# Fitting a minibinder to a Haemophilus influenzae transcriptional regulator

Target, a DNA-binding transcriptional dual regulator, possibly a single domain of it: MAGVRHLLLMQSVCYSFYDLLERTQEHAFHILQDESVPLDSLLTATARFSLQSSARNQFFGRVAQQRIIDARCVVDVNVQGLPTPLQVSITTKSSARLKLITEKEVMLMFKAPWVKISEQPLANQPNQFPVNIKSLNEEEAILQFAESDIEFCATVQQLNQWQIGQQVWIHIDQEQIILATLG

Starting design, a 68-residue minibinder: MYERLMRLIDELKKVLKKFIDNGDLDEEALESILKDLESARDEAGGKYRAIFSMFIIHVRFLLQMADQ

Predicted complex (target, then binder):
């Protein structure tokens, strides 16, 4: 039952990871023995494919602080280009696993369907930003933050509801954001 | 180091296949594998270190998604 809200993302990452494991296993001897074969291109291509197919919104930031609220850890993450931290709610188990400390670099990820668009801001909610619709296609909008080059991707359910250039607000549920670390 | 990498790949594939087949993600096994991956990365350099690091990212991703 745990992880039901993220089931589709888990399936996507699981299939991509399995494929990465098989490719590594099949080609590792050649890649690791032949110094002319660059590992960076393999890792870069695989990482980009896995991350793009798993979550369209990916940001790097630094941990600002952590707070325990109702048996969860709320992590504030400073992202360059945003005026306020993004707030992420994770379990204390996840926080311990990630070994979070102030100033630690983290990656934040969330899927386009998890970015909500509205014409008006919601009172007293975290993770809300004014954005302009930069582009639209049949399934997604690219939304540019008004005060920097930060872009968000959101799913569009009714294409004629929005227009390029329109100013709107986005909202990202702090429990939907996934944190990742290398260290 | 090559053999260590191959064993960790096999362990990871087993856990992922169980999820693919049954919807069951063995979080305890993944946490054990994560510790092994972190140890291997810390001892490794070059291409091995890069590979272990990439696996670590994916495992941490799955565990956090499972927790939420």
């Amino acid at each position: 039952m745990a992880g039901v809200r993220h089931l589709l993302l888990m399936q996507s990452v699981c299939y991509s990871f399995y494929d990465l494991l098989e490719r590594t296993q099949e080609h590792a001897f050649h890649i690791l023995q032949d110094e002319s074969v660059p590992l960076d291109s393999l890792l870069t291509a695989t990482a980009r494919f896995s991350l793009q197919s798993s979550a369209r919104n990916q940001f790097f930031g630094r941990v600002a602080q952590q707070r325990i609220i109702d048996a969860r850890c709320v992590v504030d993450v400073n992202v360059q280009g945003l005026p306020t931290p993004l707030q992420v709610s994770i379990t204390t188990k996840s926080s311990a696993r990630l070994k979070l400390i102030t100033e630690k670099e983290v990656m934040l990820m969330f899927k386009a369907p998890w970015v909500k668009i509205s014409e008006q801001p919601l009172a007293n909610q975290p993770n809300q930003f004014p954005v302009n619709i930069k582009s639209l296609n049949e399934e997604e909008a690219i939304l540019q933050f008004a005060e920097s080059d930060i872009e968000f991707c959101a799913t569009v359910q009714q294409l004629n509801q929005w227009q390029i250039g329109q100013q709107v607000w986005i909202h990202i549920d702090q429990e939907q954001i996934i944190l990742a670390t290398l260290g | 180091m090559y053999e260590r990498l191959m064993r960790l790949i096999d362990e990871l594939k087993k856990v992922l296949k169980k999820f693919i087949d049954n919807g069951d993600l063995d979080e305890e096994a993944l946490e054990s594998i994560l510790k092994d991956l972190e140890s291997a990365r810390d001892e490794a350099g070059g291409k091995y270190r890069a590979i272990f690091s990439m696996f670590i990212i994916h495992v941490r991703f799955l565990l956090q998604m499972a927790d939420q």

The site runs along a largely nonpolar helical face of the target, including Met10, Cys14, Phe17, Leu21 and Leu32. It continues to Arg97 and a strand bearing Ile178 to Ala180. The binder covers it mainly with its first and third helices. Every structure and binding outcome here comes from computation rather than experiment.

## Round 1: L34W+I57V

Binder Leu34 rests against target Arg97, and binder Ile57 against target Leu182. The variant and the starting design are predicted to bind about equally, so the start is retained. Tryptophan and valine keep the same partners, suggesting that neither size change adds useful contact.

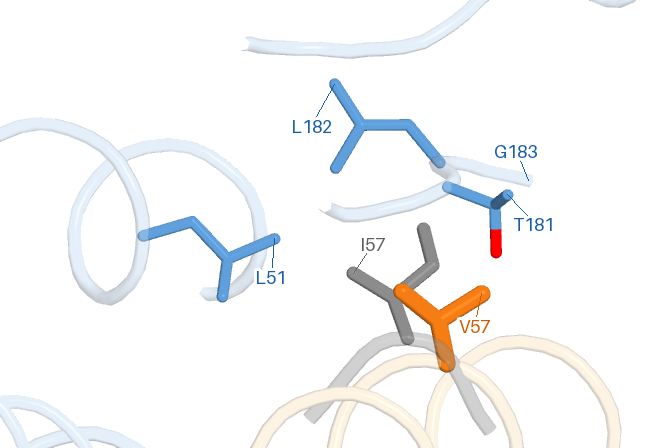
I57V beside target Leu51, Thr181 and Leu182, with the old side chain gray, the new one orange and target residues blue. Dashes in these pictures mark polar contacts in a single prediction; the text follows the consensus of the predictions, so the two can differ.

## Round 2: F61I

Binder Phe61, in the third helix, touches target Met109, Ile178 and Ala180. With F61I, the modelled complex seems more tightly bound, and this becomes the best design so far. Isoleucine keeps those neighbors and adds target Leu51. A compact, branched side chain probably fits this nonpolar patch better than a flat ring.

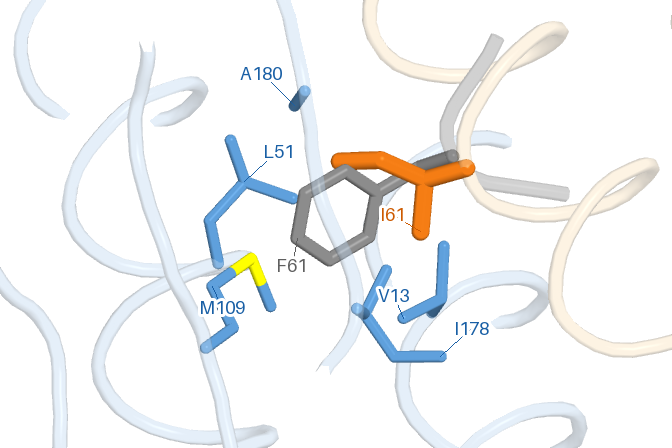
F61I among target Val13, Leu51, Met109, Ile178 and Ala180.

## Round 3: L5E+K47R+L63E+A66S

Binder Lys47 hydrogen-bonds to the target backbone at Ile31, Asp34 and Val37. Binder Leu63 meets target Arg97, while binder Leu5 and Ala66 only graze the target. The predicted verdict is an impaired binder, which is set aside. Arg47 and Glu63 form salt bridges with target Glu35 and Arg97, respectively, but the backbone bonds disappear. Losing them may outweigh the new charge pairs, though no replacement is isolated.

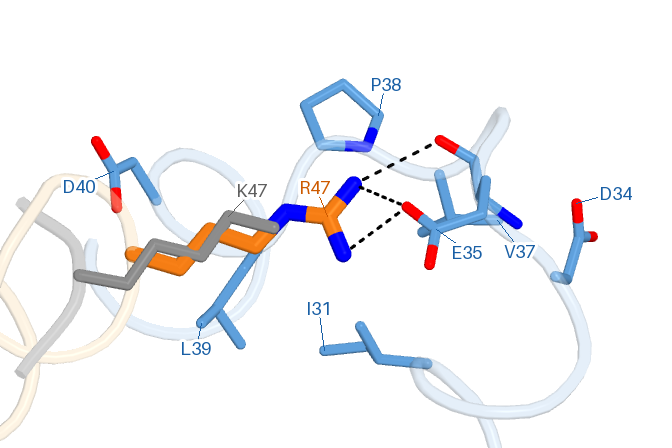
K47R near target Ile31, Asp34, Glu35 and Val37.

## Round 4: L12A+I57M

Binder Leu12 contacts target Phe17 and Leu21, and binder Ile57 now touches target Ala180. Once L12A+I57M is introduced, the predicted interaction strengthens, and both replacements are carried forward. Ala12 retains only Leu21, whereas Met57 spreads across target Leu51, Ala180, Thr181 and Leu182. Methionine's flexible reach is a plausible explanation, but the alanine may also contribute.

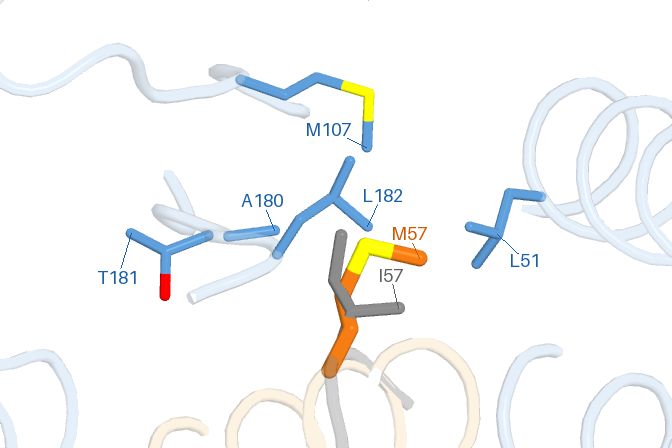
I57M beside target Leu51, Ala180, Thr181 and Leu182.

## Round 5: F19M

Binder Phe19, in the first helix, lies over target Leu7, Met10, Gln11 and Cys14. The prediction puts F19M level with the best design so far, and it is not adopted. Methionine holds only Met10 and Cys14, which may be the contacts that matter here.

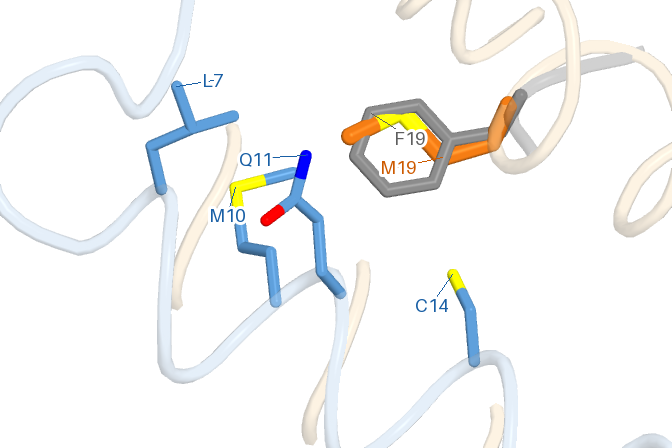
F19M against target Leu7, Met10, Gln11 and Cys14.

## Round 6: F19Y+D67L

Binder Phe19 covers the patch around target Met10, while binder Asp67 hydrogen-bonds to target Ser94 and pairs with Arg97. In the presence of F19Y+D67L, predicted binding appears greatly diminished, and the pair is dropped. Tyr19 loses only target Leu7. Leu67 touches Arg97 but can form neither polar bond, and binder Glu31 also loses its bridge to that arginine. The missing charge pairs are the likelier cause.

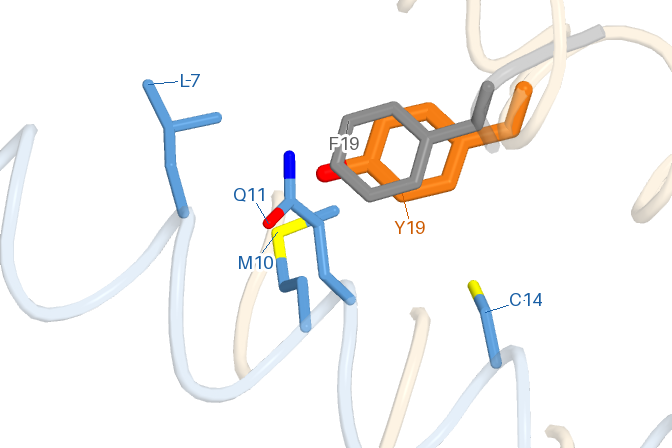
F19Y against target Leu7, Met10, Gln11 and Cys14.

## Round 7: E31D+Y48M+S53A+Q68N

Binder Glu31 pairs with target Arg97, Tyr48 meets target Leu32, and Ser53 brushes target Leu182. The binder's terminal Gln68 touches target His6 and bonds to the backbone of Ser89 and Glu175. Against the best design so far, this variant is predicted to bind more tightly, and it takes over. Asp31, Met48 and Ala53 keep their partners, while Asn68 trades the Ser89 bond for one to target Arg72. The shorter amide may fit better, but credit belongs to the set.

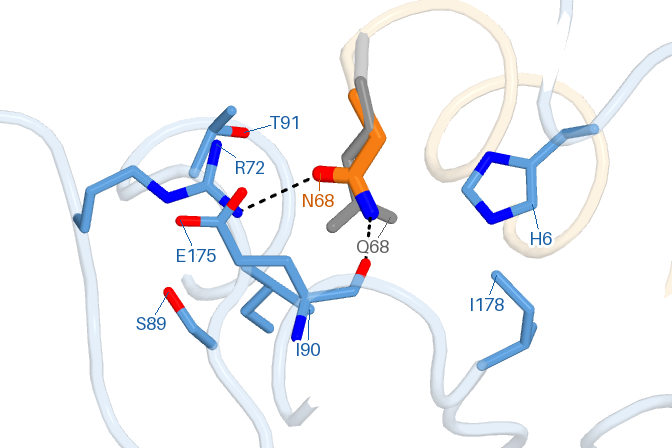
Q68N among target His6, Arg72, Ser89 and Glu175.

## Round 8: V59I

Binder Val59 leans on target Phe17. With V59I, the modelled complex seems about as tightly bound, so valine stays. Isoleucine meets the same ring, and its extra carbon apparently finds nothing more to cover.

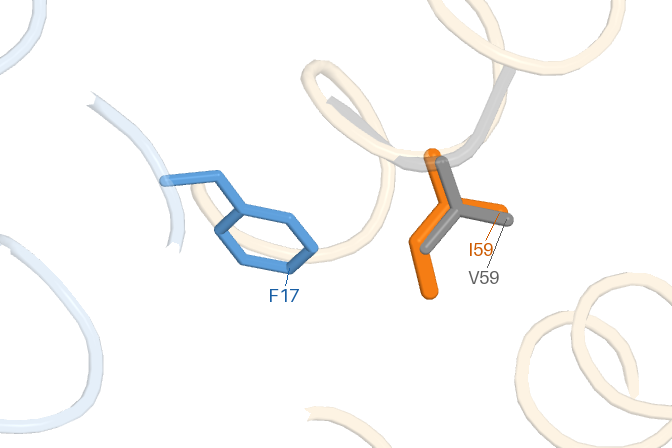
V59I beside target Phe17.

## Round 9: F19Y

Binder Phe19, still spanning target Leu7 to Cys14, now becomes tyrosine on its own. The predicted verdict is an equivalent binder, and phenylalanine is retained. Tyrosine keeps target Met10, Gln11 and Cys14. This tolerance points to D67L as the main liability in round 6, although the surrounding design has since changed.

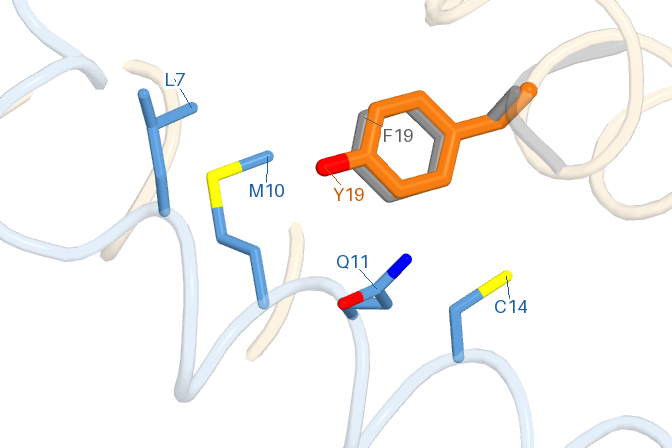
F19Y beside target Leu7, Met10, Gln11 and Cys14.

## Round 10: Q64R

Binder Gln64 sits among target Ile90, Ser94 and Ile178 and hydrogen-bonds to the backbone of Leu179. Once Q64R is introduced, the predicted interaction weakens sharply, so glutamine stays. Arginine bonds instead to the target backbone at Ser89 and Ile177, and binder Asp67 loses its bridge to target Arg97. Glutamine's length and neutral amide seem matched to this spot.

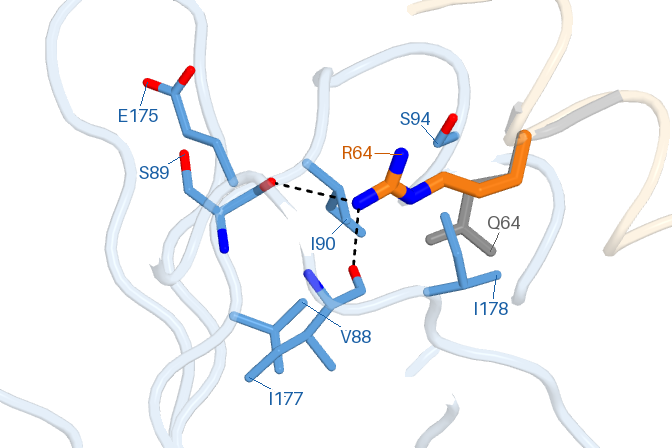
Q64R among target Ser89, Ile90, Ser94, Ile177 and Ile178.

## Round 11: D10N+L62V

Binder Asp10 hydrogen-bonds to target Gln25, and binder Leu62 touches target Val13 and Cys14. The variant is expected to come out level with the best design so far and is not kept. Asn10 preserves the bond, suggesting that it needs no charge. Val62 gives up Val13 at little apparent cost.

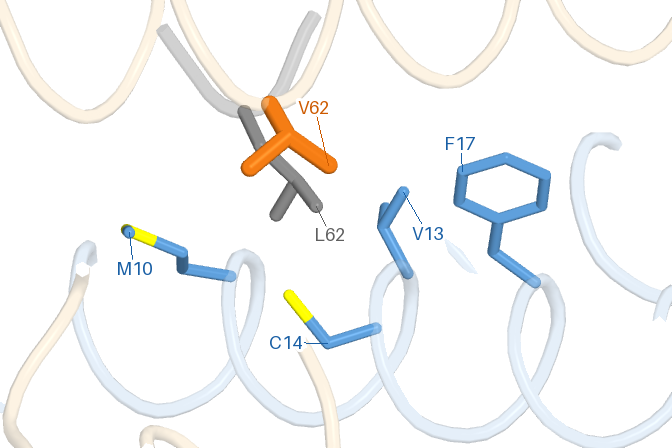
L62V near target Met10, Val13, Cys14 and Phe17.

## Round 12: L16F+F19G+A50R+D67I

Binder Leu16 contacts target Cys14, Phe17 and Tyr18, and binder Phe19 covers target Met10 and its neighbors. Binder Ala50 skims target Leu39, and Asp67 bonds to target Ser94 and Arg97. With these replacements, predicted binding appears much diminished, and none is retained. Phe16 trades Cys14 for target Leu21, and Arg50 pairs with target Asp40. Gly19 leaves its patch almost bare, however, and Ile67 loses both polar bonds. Either loss could be responsible, and glycine may also loosen the helix.

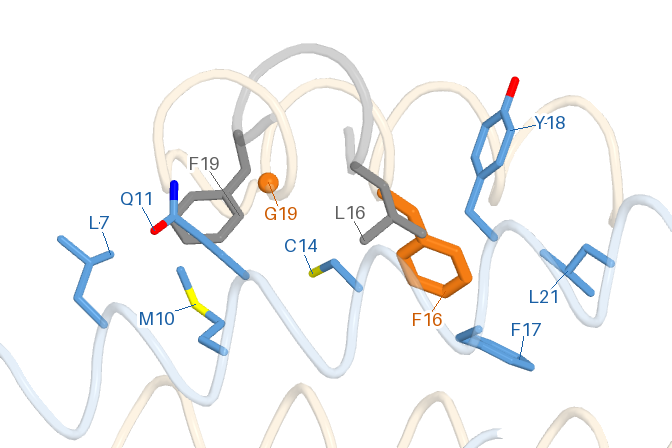
L16F+F19G against target Met10, Cys14, Phe17, Tyr18 and Leu21.

## Round 13: E38K+I51M

Binder Glu38 lies at the fringe of target Arg97 and Lys99, and binder Ile51 touches target Thr24. Compared with the best design so far, the variant is predicted to bind far more weakly and is discarded. Lys38 puts positive charge near Lys99. Met51 leaves Thr24 for target Ala28, Ile31, Leu32, Leu39 and Leu43, while other helical contacts slip. Repulsion or disturbed packing could explain why wider contact does not help.

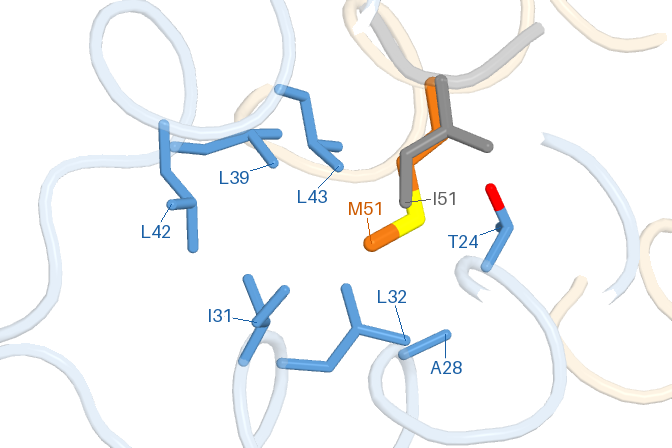
I51M among target Thr24, Ala28, Ile31, Leu32, Leu39 and Leu43.

## Round 14: E38K+G46Q+A53T+F55Y

Binder Phe55 nestles among target Phe17, Leu20, Leu21 and Thr24. Binder Glu38 borders target Lys99, Ala53 brushes target Leu182, and Gly46 has no lasting partner. With this set, the modelled complex seems much more loosely bound, so it is dropped. Tyr55 adds a hydrogen bond to Thr24, and Gln46 and Thr53 gain nothing. Lys38 again approaches Lys99, making repulsion a recurring suspect, though burying tyrosine's hydroxyl could also be costly.

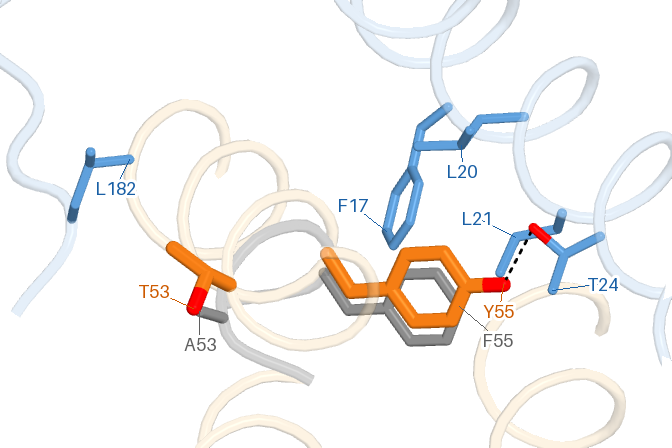
F55Y+A53T near target Phe17, Leu20, Leu21, Thr24 and Leu182.

## Round 15: A12L+K47M+A53M+N68L

Binder Ala12 touches target Leu21, and binder Ala53 grazes target Leu182. Binder Lys47 bonds to the target backbone around Asp34, and Asn68 to target Arg72 and Glu175. The predicted verdict is an impaired binder, and the best design so far stands. Leu12 regains target Phe17 and Met53 reaches target Leu43, but Met47 and Leu68 cannot form side-chain hydrogen bonds. Added nonpolar contact probably fails to repay that loss.

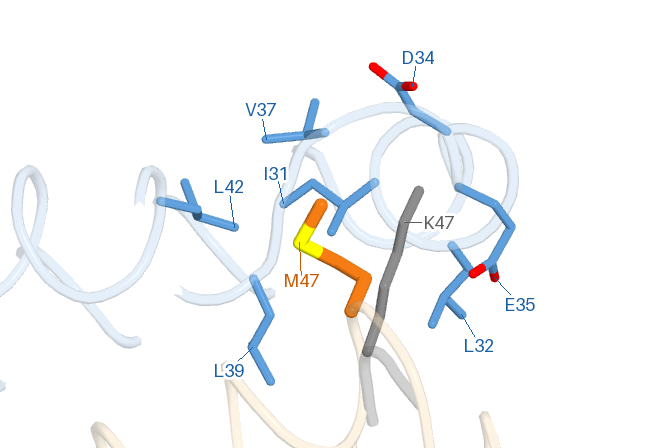
K47M near target Ile31, Asp34, Val37 and Leu42.

## Round 16: M65L+A66P

Binder Met65 contacts target His6, Leu9, Met10, Val13 and Ile178, while binder Ala66 skims target Ala2 and Met10. Once M65L+A66P is introduced, the predicted interaction persists essentially unaltered, and neither is adopted. Leu65 keeps Leu9, Met10 and Ile178, and Pro66 settles against Met10. Proline is perhaps tolerated because the helix is about to end.

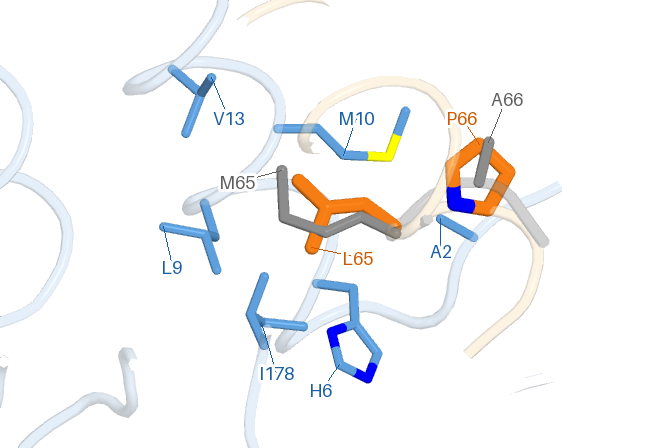
M65L+A66P near target His6, Leu9, Met10, Val13 and Ile178.

## Round 17: Y2F+L16I+E38N+Q64T

Binder Tyr2 touches target Ala28 and Phe29, and binder Leu16 meets target Cys14, Phe17 and Tyr18. Binder Glu38 borders target Lys99, and Gln64 bonds to the backbone of target Leu179. The prediction places this variant far behind the best design so far, which remains. Phe2 and Ile16 keep their partners, and Asn38 stays peripheral. Thr64 loses the bond and scarcely reaches the target. This echoes round 10, though the other replacements may share the cost.

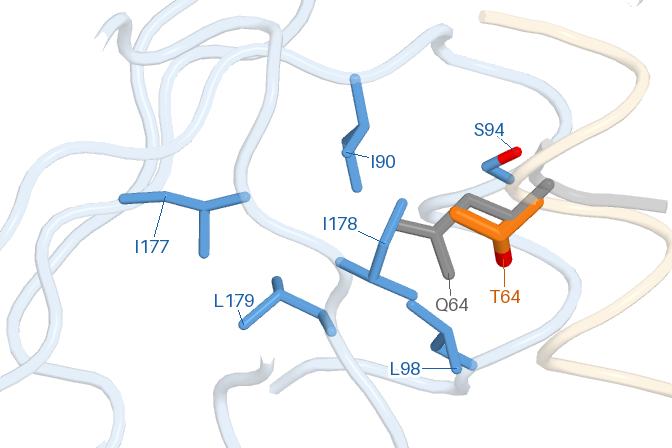
Q64T near target Ile90, Ser94, Ile178 and Leu179.

## Round 18: I20V+K47W+M57V+N68E

Binder Ile20 contacts target Cys14, Tyr15 and Tyr18, and binder Met57 touches target Ala180 and Leu182. Binder Lys47 bonds to the backbone around target Asp34, and Asn68 to target Arg72 and Glu175. With these replacements, predicted binding appears strongly diminished, and the set is rejected. Val20 holds only Tyr15, Val57 only Leu182, and Trp47 loses the backbone bonds. Glu68 pairs with target Arg5 and Arg72 but nears the like-charged Glu175. Several losses probably add up.

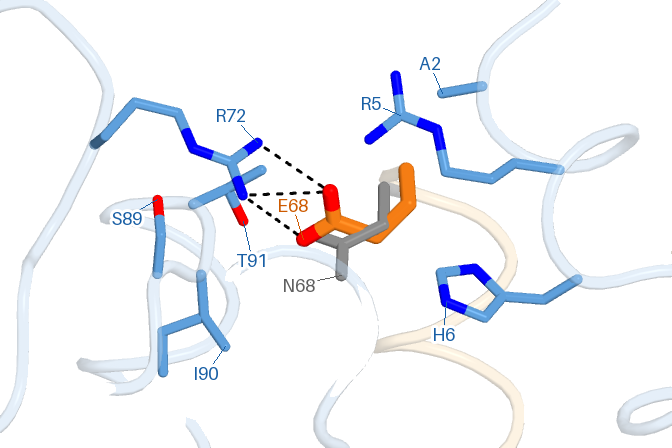
N68E near target Arg5, His6 and Arg72.

## The resulting design

The best design overall comes from round 7: MYERLMRLIDEAKKVLKKFIDNGDLDEEALDSILKDLESARDEAGGKMRAIFAMFIMHVRILLQMADN

It carries L12A+E31D+Y48M+S53A+I57M+F61I+Q68N. It is predicted to bind far better than the start, with a confidently modelled interface.

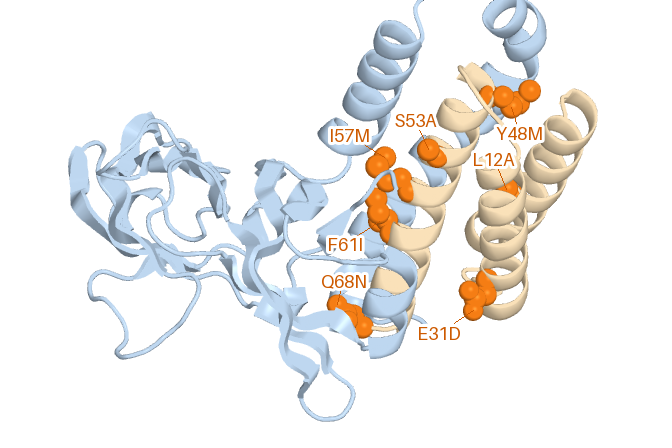
The final complex, with the target pale blue, the binder pale orange and side chains that differ from the start as orange spheres.

## What this target wants

The predictions favor nonpolar coverage of the target's helical face, supplied by binder Ile9, Leu16, Phe19, Ile20, Phe55 and Met65. Position 19 accepts phenylalanine, methionine or tyrosine, and positions 59, 62 and 65 tolerate modest nonpolar changes. Near target Ala180, they favor branched isoleucine at binder position 61 and, less certainly, flexible methionine at 57 together with alanine at 12.

They also favor precisely placed polar groups. The clearest is binder Gln64, bonded to the backbone of target Leu179. Combined replacements suggest keeping binder Asp67 opposite target Ser94 and Arg97, Lys47 against the backbone around target Asp34, and a small amide at 68.

The predictions discourage resizing Gln64, making these polar positions nonpolar, stripping the side chain from position 19 and, tentatively, placing positive charge near target Lys99. New salt bridges or wider contact seem a poor trade for well-placed existing bonds.